# Redesigning a Minibinder Against Shikimate Kinase

The target was shikimate kinase, and the binder was a minibinder of 70 residues.

Target sequence: MAKHNSIYLVGPMGAGKSTIGRLLAKALGIPFVDSDKEIERKTGVSIPMIFEYEGEAGFRKREADAIADLTELNPVILATGGGAVLIPENRTRLSANGFIVYLHCPVDKQLERTHKDSNRPLIKTANPRQRLLELFELREPIYRQLADMVVDTGHTSSRTVVKQILRVFEKSPS

Starting binder sequence: HVSYAIRVNGDRAVAFLFYDNYSVKIRFSIDKNGNPIASDRGLKFLAEDMGFKSKKEAEEFLKELVKLAQ

In silico complex, binder last:
Amino acid sequence: MAKHNSIYLVGPMGAGKSTIGRLLAKALGIPFVDSDKEIERKTGVSIPMIFEYEGEAGFRKREADAIADLTELNPVILATGGGAVLIPENRTRLSANGFIVYLHCPVDKQLERTHKDSNRPLIKTANPRQRLLELFELREPIYRQLADMVVDTGHTSSRTVVKQILRVFEKSPS
Amino acid sequence: HVSYAIRVNGDRAVAFLFYDNYSVKIRFSIDKNGNPIASDRGLKFLAEDMGFKSKKEAEEFLKELVKLAQ
């Protein structure tokens, strides 16, 4: 299994996983895939609807199935959902099959970016900053333990982040 | 500008390379003789980053870091 050929992006919403992932895919000439989009493609419904009808447990099962399928693609740039790392099976598959980059985004920057996108489910809460802090505290140690590379995106342009990832990634062929 | 750290837990270890806004991990194991066993990817990256001539020099660097951590 050639885990040096794929890049997997982990991190919270607002960290730029989709933007950076598409730029990486373009630069490397390989496909970009998104696990949340794959879930929606397979089910034919939105993720909020999956949560409503099947709960979080149902969503996490579908997410694990999507990650299992997408990590068998080689090569690929994969953007994962923010909570995908909570499931040990997902962590095992990601670690086994690709170069994992944690796109770190400070909570204040996440809040700023999600307020610009009023369709994000996170803004439905009465205290979105407190919710983001709770998610960060739960997930941050897991992202850091899992990642091969951690990049702070809060004050760094997507172009610079892409260049940094490519320099580290391309120095490590096999 | 590059700083580094090491964490050793039993026969497993991680070397961290820190830059301005990013960091890279090199994960490896330690055999019964104290020799590091790391992937070709990690050793090639370390050699290029630190200016070593070979993967063997990168292995020797990791071995010294393990000694210092103990």

Every structure and every binding outcome described here was computed; none was measured.

## N21R and K25H

In the N21R/K25H mutant, the interaction with the target was predicted to be preserved, at about the strength of the template, here the starting design. The template stayed as it was.

Binder N21 sat in a loop. Its backbone hydrogen-bonded with the backbone of target D152, while its side chain bonded to the D152 backbone and to T156 and Q164. R21 kept the backbone pairing but exchanged the side-chain bonds for a salt bridge with D152. On strand 3, the K25 side chain had reached the backbones of target R144, Q145 and A147; H25 reached only A147, though it also lay against D148, and its backbone bond with D148 survived. Nearby, binder R27 lost its bond to the L146 backbone. One inference is that the new opposite-charge pairing at D152 helped offset the lost hydrogen bonds.

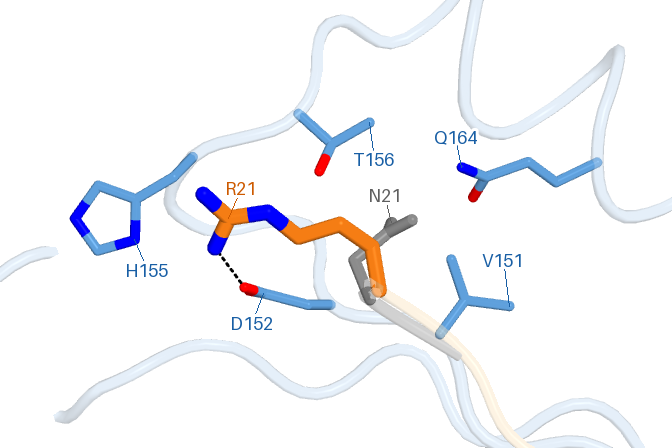
Close-up of N21R, with the old side chain in gray, the new one in orange and target residues, including D152, T156 and Q164, in blue. In every panel, a dashed line is a polar contact in that particular model; the text counts only contacts that most of the models share.

## Y22S and S23A

Were the binder to take on Y22S and S23A, the result would be a large predicted loss of binding. Neither replacement was kept.

Both residues belonged to strand 3. Y22 had rested its aromatic ring against target M149, V151 and Q164, and S23 had paired backbone to backbone with V150. For the mutant, the model could not settle on a trustworthy placement, so no new contacts can be read. Serine is small and polar, and it probably made a poor substitute for an aromatic ring beside M149 and V151. The share owed to S23A remained unknown, since the two changes were made together.

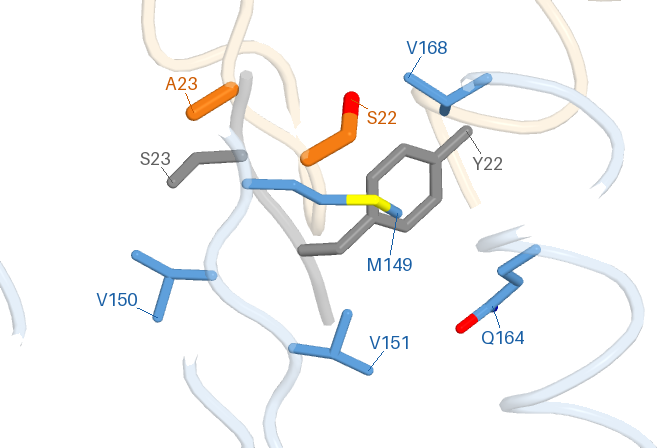
Close-up of Y22S and S23A, laid onto the earlier design's pose, with target residues M149, V150, V151, Q164 and V168.

## V24R, K25E and R41Y

All told, the V24R/K25E/R41Y mutant was modelled to bind the target far more weakly. The starting design remained the template.

On strand 3, V24 had lain against target V168, and K25 had combined side-chain bonds to the backbones of R144, Q145 and A147 with a backbone bond to D148. On helix 1, R41 had leaned on F99 and S172. With the three replacements in place, the predicted complex lost its definition. A likely contributor was charge: K25E put a negative side chain close to the negative D148. The other two changes may have mattered as much, and nothing here separated them.

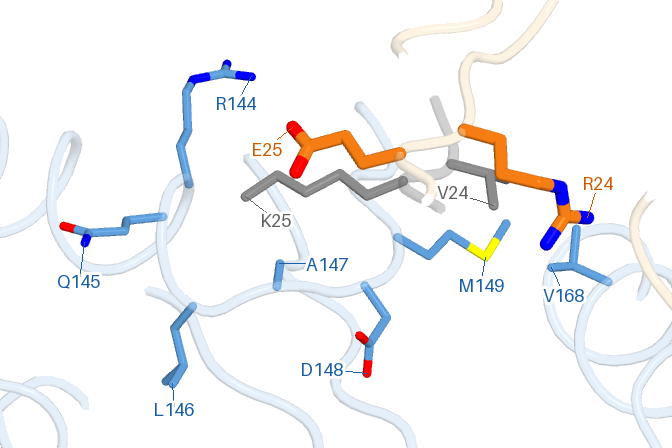
Close-up of V24R and K25E, laid onto the earlier design's pose, with target residues including R144, A147, D148 and V168.

## Y22F, I37K and D49E

Effect on affinity, Y22F with I37K and D49E: beneficial by prediction, and by a wide margin. All three replacements were carried forward into a new template.

F22 touched the same target residues as Y22 had, namely M149, V151 and Q164, so the ring stayed in use without its hydroxyl. Position 37, on strand 4, had no steady contact with the target as isoleucine or as lysine. The clearest change came on helix 1, where D49 had made no steady contact and E49 formed salt bridges with target R167 and K171. Binder V24 and F45 also gained contact with P173. It seems reasonable that glutamate, which has the same charge as aspartate but a longer side chain, was better able to reach the two basic residues. Still, the gain belonged to the trio, and no single member can claim it.

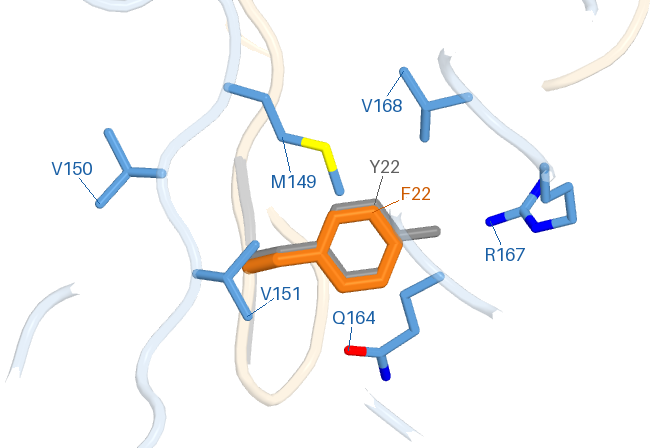
Close-up of Y22F, with target residues including M149, V151, Q164 and V168.

## F45D and E48F

Introducing F45D and E48F into the binder sharply decreased its computed affinity for the target. The template was left alone.

Both positions lay on helix 1. F45 had covered target V168, K171 and P173, and E48 had formed a salt bridge with K171. The mutant gave no dependable pose. The swap took a hydrophobic ring from one position and a negative charge from the other. The plainest inference is that charged, polar aspartate could not replace phenylalanine's hydrophobic contact with V168 and P173, although the loss of E48's charge may have counted too.

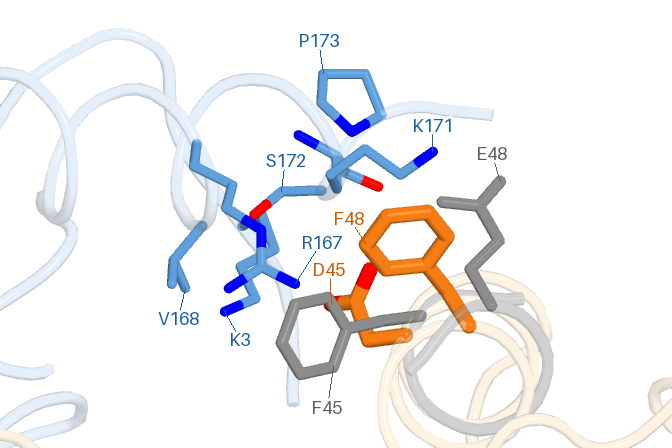
Close-up of F45D and E48F, with target residues including V168, K171, S172 and P173.

## N21I, R41Q and E49Y

Under N21I, R41Q and E49Y, binding to the target was predicted to be far worse. None of the three was adopted.

N21, in its loop, had paired by backbone with target D152 and bonded through its side chain to T156 and Q164. R41 had rested on S172, and E49 had bridged to R167 and K171. The model found no convincing arrangement for the mutant. Tyrosine lacks the negative charge that E49 had offered to two basic residues, and this may explain part of the drop. Isoleucine, for its part, has no side-chain group able to hydrogen-bond to T156 or Q164. The replacements came together, so their shares cannot be divided.

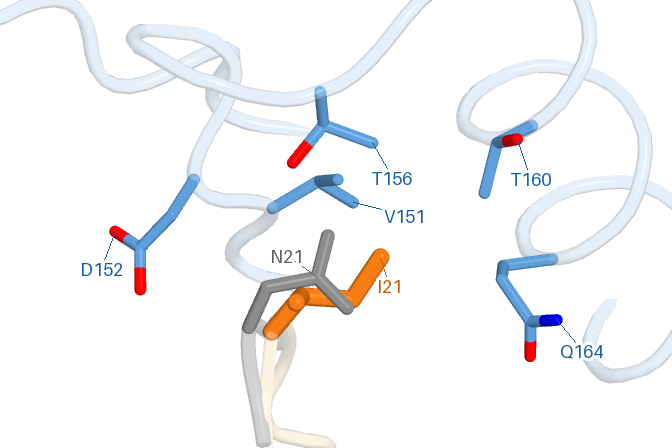
Close-up of N21I, with target residues including D152, T156 and Q164.

## S23A and S39G

In the S23A/S39G mutant, the interaction with the target was predicted to be greatly weakened. The template did not change.

This result was harder to read. A23 kept the backbone hydrogen bond with target V150, as might be expected when only the side chain is altered. S39, in a loop, had made only marginal contact with P173 and S174, and G39 made none that lasted. Elsewhere, V24 lost its contact with P173. These are small differences beside a large predicted loss, and the contacts do not account for it.

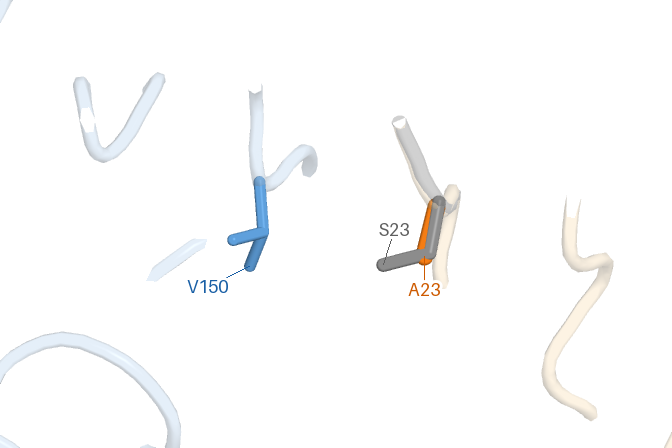
Close-up of S23A, with target residue V150.

## F22Y, R41K and F45D

Were the binder to take on F22Y, R41K and F45D, the result would be a severe loss of binding, according to the model. The template kept F22, R41 and F45.

F22Y restored the starting residue on strand 3, where the phenylalanine had lain against target M149, V151 and Q164. R41K preserved a positive charge near S172. F45D again took the ring away from V168, K171 and P173. No reliable pose emerged. Aspartate at position 45 was the most drastic change in character, hydrophobic to charged, and it is a plausible main cause; the mutant did not test it alone.

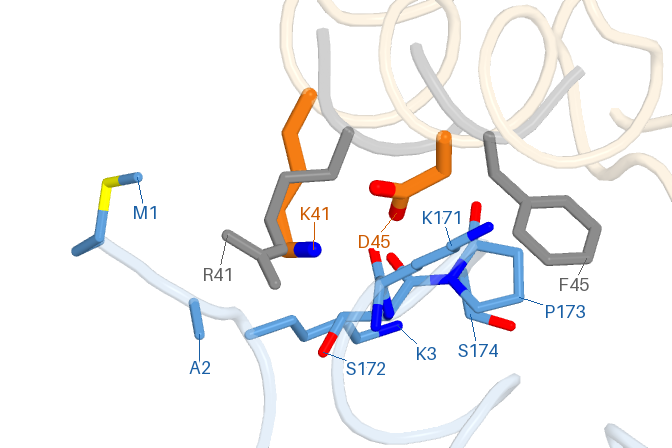
Close-up of R41K and F45D, laid onto the earlier design's pose, with target residues including K171, S172, P173 and S174.

## R27F and E49D

All told, the R27F/E49D mutant was predicted to bind the target much more weakly. Both replacements were dropped.

R27, on strand 3, had been among the busiest residues: its side chain bonded to the backbones of target Q145, L146 and A147 and formed a salt bridge with D148. E49 had held its bridges to R167 and K171. The modelled complex was no longer well defined. Phenylalanine has neither the charge nor the hydrogen-bonding groups of arginine, which probably left D148 and the neighbouring backbones without their partner. E49D kept the negative charge on a shorter side chain, and its own effect stayed hidden.

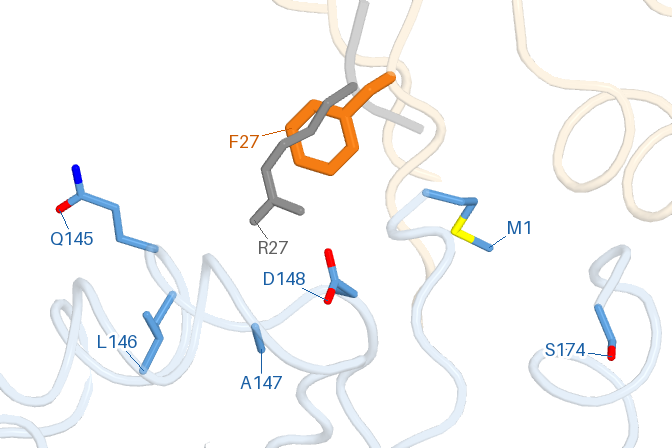
Close-up of R27F, with target residues including Q145, L146, A147 and D148.

## F22L, K25R and F45W

Effect on affinity, F22L with K25R and F45W: strongly detrimental, by computation. The template was retained.

Each replacement kept the broad character of the original. Leucine took over from F22 beside target M149, V151 and Q164; arginine took over from K25 near R144, Q145, A147 and D148; and tryptophan took over from F45 beside V168, K171 and P173. Even so, the model reached no confident placement. Matching hydrophobic with hydrophobic and positive with positive was apparently not enough, which suggests that side-chain size or shape mattered at one or more of these sites. Which one cannot be told.

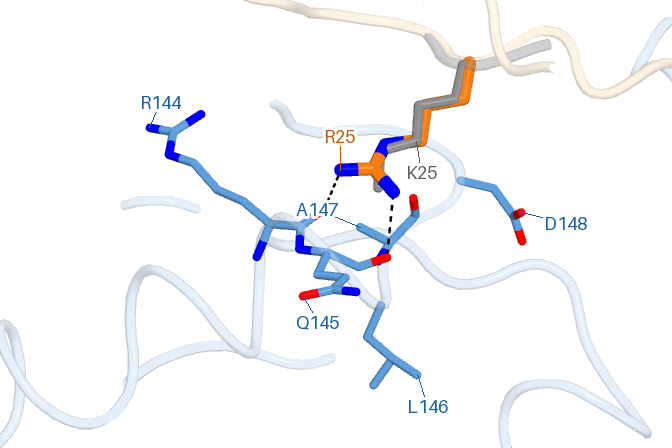
Close-up of K25R, with target residues R144, Q145, L146, A147 and D148.

## F16E and S39T

Introducing F16E and S39T into the binder increased its predicted affinity for the target, a clear improvement. Both replacements were carried forward, giving a new template.

The contacts offered little explanation. Position 16, on strand 2, had no steady contact with the target either before or after the change. S39 had only grazed P173 and S174, and T39 held no lasting contact at all. The benefit therefore did not come from any visible new contact made by these two residues, and the pair was not split to show which one mattered.

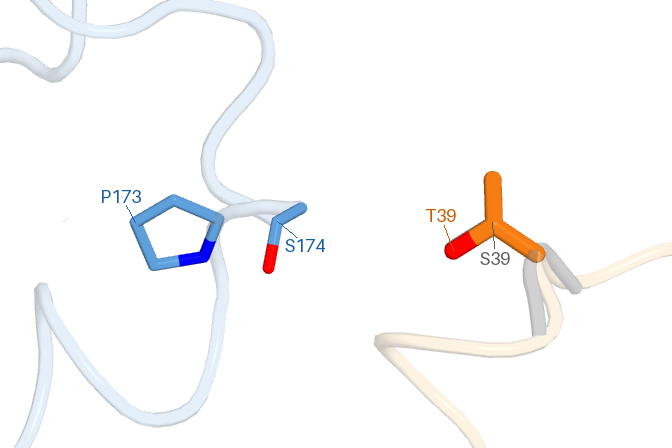
Close-up of S39T, with target residues P173 and S174.

## S29G, E59R and L68E

Under S29G, E59R and L68E, binding to the target was predicted to be essentially unaffected. The template stayed in place without them.

S29 sat on strand 3, and E59 and L68 on helix 2. None had a steady contact with the target, and none of the replacements gained one. The simplest inference is that these positions lay outside the working interface, so even a reversal of charge at 59 had no target partner to disturb.

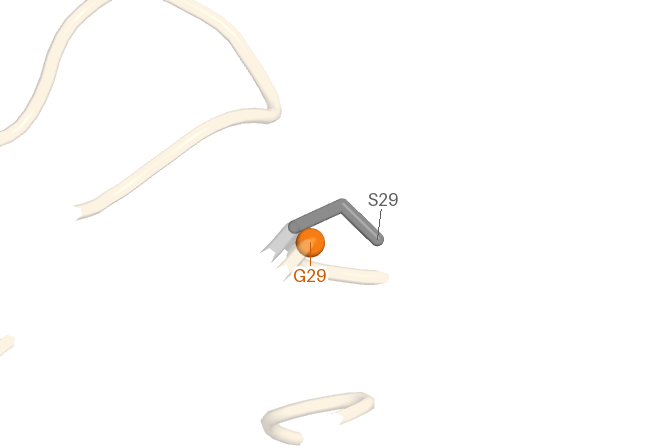
Close-up of S29G, with no target residue near enough to be drawn.

## F22E, K25F and E49A

In the F22E/K25F/E49A mutant, the interaction with the target was predicted to be drastically weakened. The template was not altered.

Three contact residues changed character at once. F22 had lain against target M149, V151 and Q164. K25 had bonded to the backbones of R144, Q145 and A147, paired by backbone with D148 and rested against that same residue. E49 had bridged to R167 and K171. Afterwards the model could not place the binder with confidence. Glutamate at 22 brought a charge to hydrophobic M149 and V151, a likely source of trouble, though the other two losses could have been just as costly.

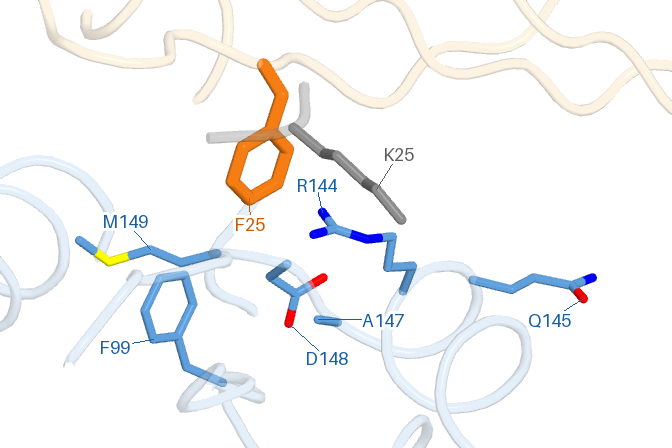
Close-up of K25F, laid onto the earlier design's pose, with target residues including R144, Q145, A147 and D148.

## F22V, K25E and E48L

Were the binder to take on F22V, K25E and E48L, the result would be a large loss of binding, as modelled. F22, K25 and E48 all stayed in the template.

Valine kept position 22 hydrophobic but was smaller than phenylalanine and not aromatic, so it probably covered less of target M149 and V151. K25E again set a negative charge near D148, and E48L removed the partner of K171. The predicted pose was not dependable, and the three effects could not be disentangled.

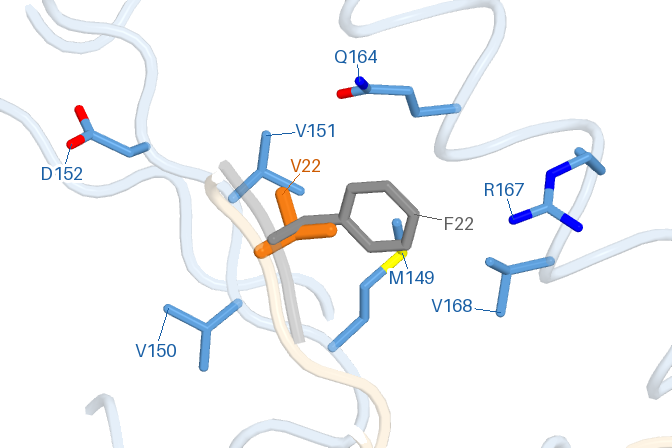
Close-up of F22V, laid onto the earlier design's pose, with target residues including M149, V151, Q164 and V168.

## Y19F and K25R

All told, the Y19F/K25R mutant was computed to bind the target far more weakly. The template kept Y19 and K25.

Here the pose stayed readable. R25 retained the backbone bond with target D148 and side-chain bonds to the backbones of R144 and A147, but lost the one to Q145 and lay against R144. Y19, in a loop, had made slight contact with R167, and F19 made none that was steady. Binder F45 let go of K171, while E16 gained a salt bridge with R144 and F22 gained contact with V168. Placing arginine against another positive residue may have been unfavorable, but the contacts do not fully explain so large a drop.

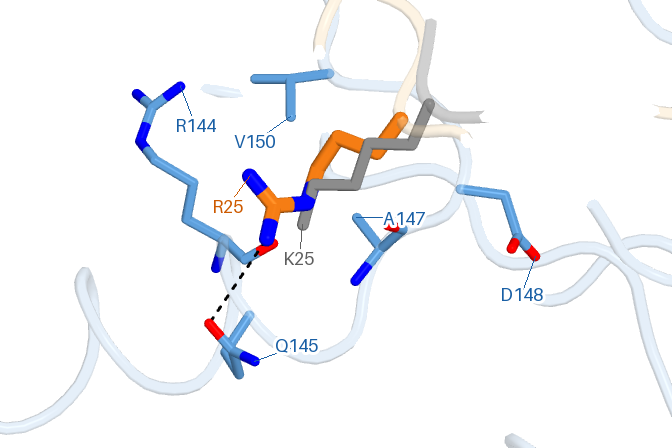
Close-up of K25R, with target residues R144, Q145, A147, D148 and V150.

## Y4H and R41K

Effect on affinity, Y4H with R41K: none expected, according to the prediction. The template remained unchanged.

Y4, on strand 1, had no steady contact with the target, and neither did H4. R41 had bonded through its side chain to the backbone of target S172 and rested on that residue; K41 gave up both and only brushed P173. Since binding was predicted to hold, the R41 contacts probably contributed little, unless Y4H made up for their loss.

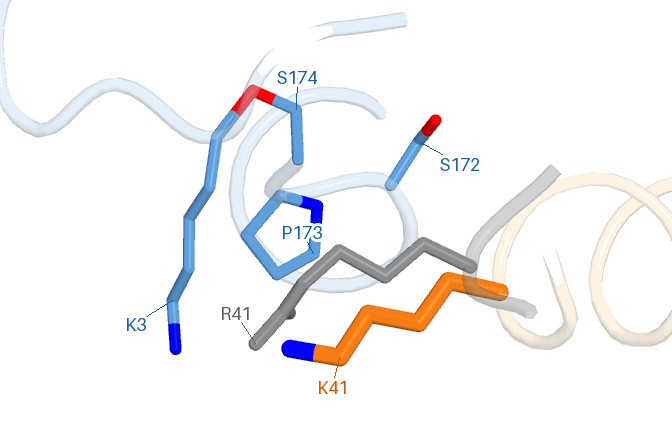
Close-up of R41K, with target residues K3, S172, P173 and S174.

## The resulting design

The strongest design by prediction carried Y22F, I37K, D49E, F16E and S39T, and it was modelled to bind far better than the starting binder.

Final binder sequence: HVSYAIRVNGDRAVAELFYDNFSVKIRFSIDKNGNPKATDRGLKFLAEEMGFKSKKEAEEFLKELVKLAQ

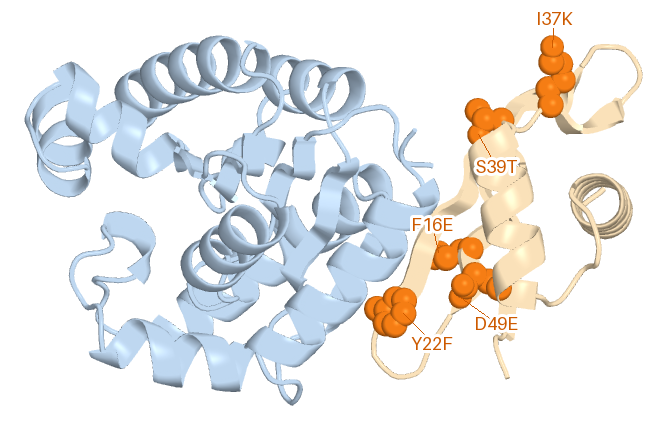
The whole final complex, with the target in pale blue, the binder in pale orange and the side chains that differ from the start as orange spheres.

## What this target wants from a binder

The predictions favor a binder that lines up strand 3 and helix 1 against the target. At position 22 they favor phenylalanine beside M149, V151 and Q164; serine, leucine, valine, glutamate and a return to tyrosine all appeared in weakened mutants, though always with other changes. Valine at 24 and phenylalanine at 45 supply hydrophobic contact around V168, and charged replacements there are best avoided.

Positive side chains suit positions 25 and 27, near D148 and the backbones around it. At 25, lysine looks safest: histidine was tolerated alongside N21R, while glutamate, phenylalanine and even arginine occurred only in losing combinations. On helix 1, glutamates at 48 and 49 answer the basic residues K171 and R167. At 21, asparagine serves well and arginine was tolerated, but isoleucine came with a loss. Serine at 23 is worth keeping, although its contacts do not show why.

Position 41 seems more forgiving, at least toward lysine. The gain that came with F16E and S39T is a reminder that visible contacts do not explain everything, and because most replacements were tested in groups, these preferences remain predictions to be checked one residue at a time.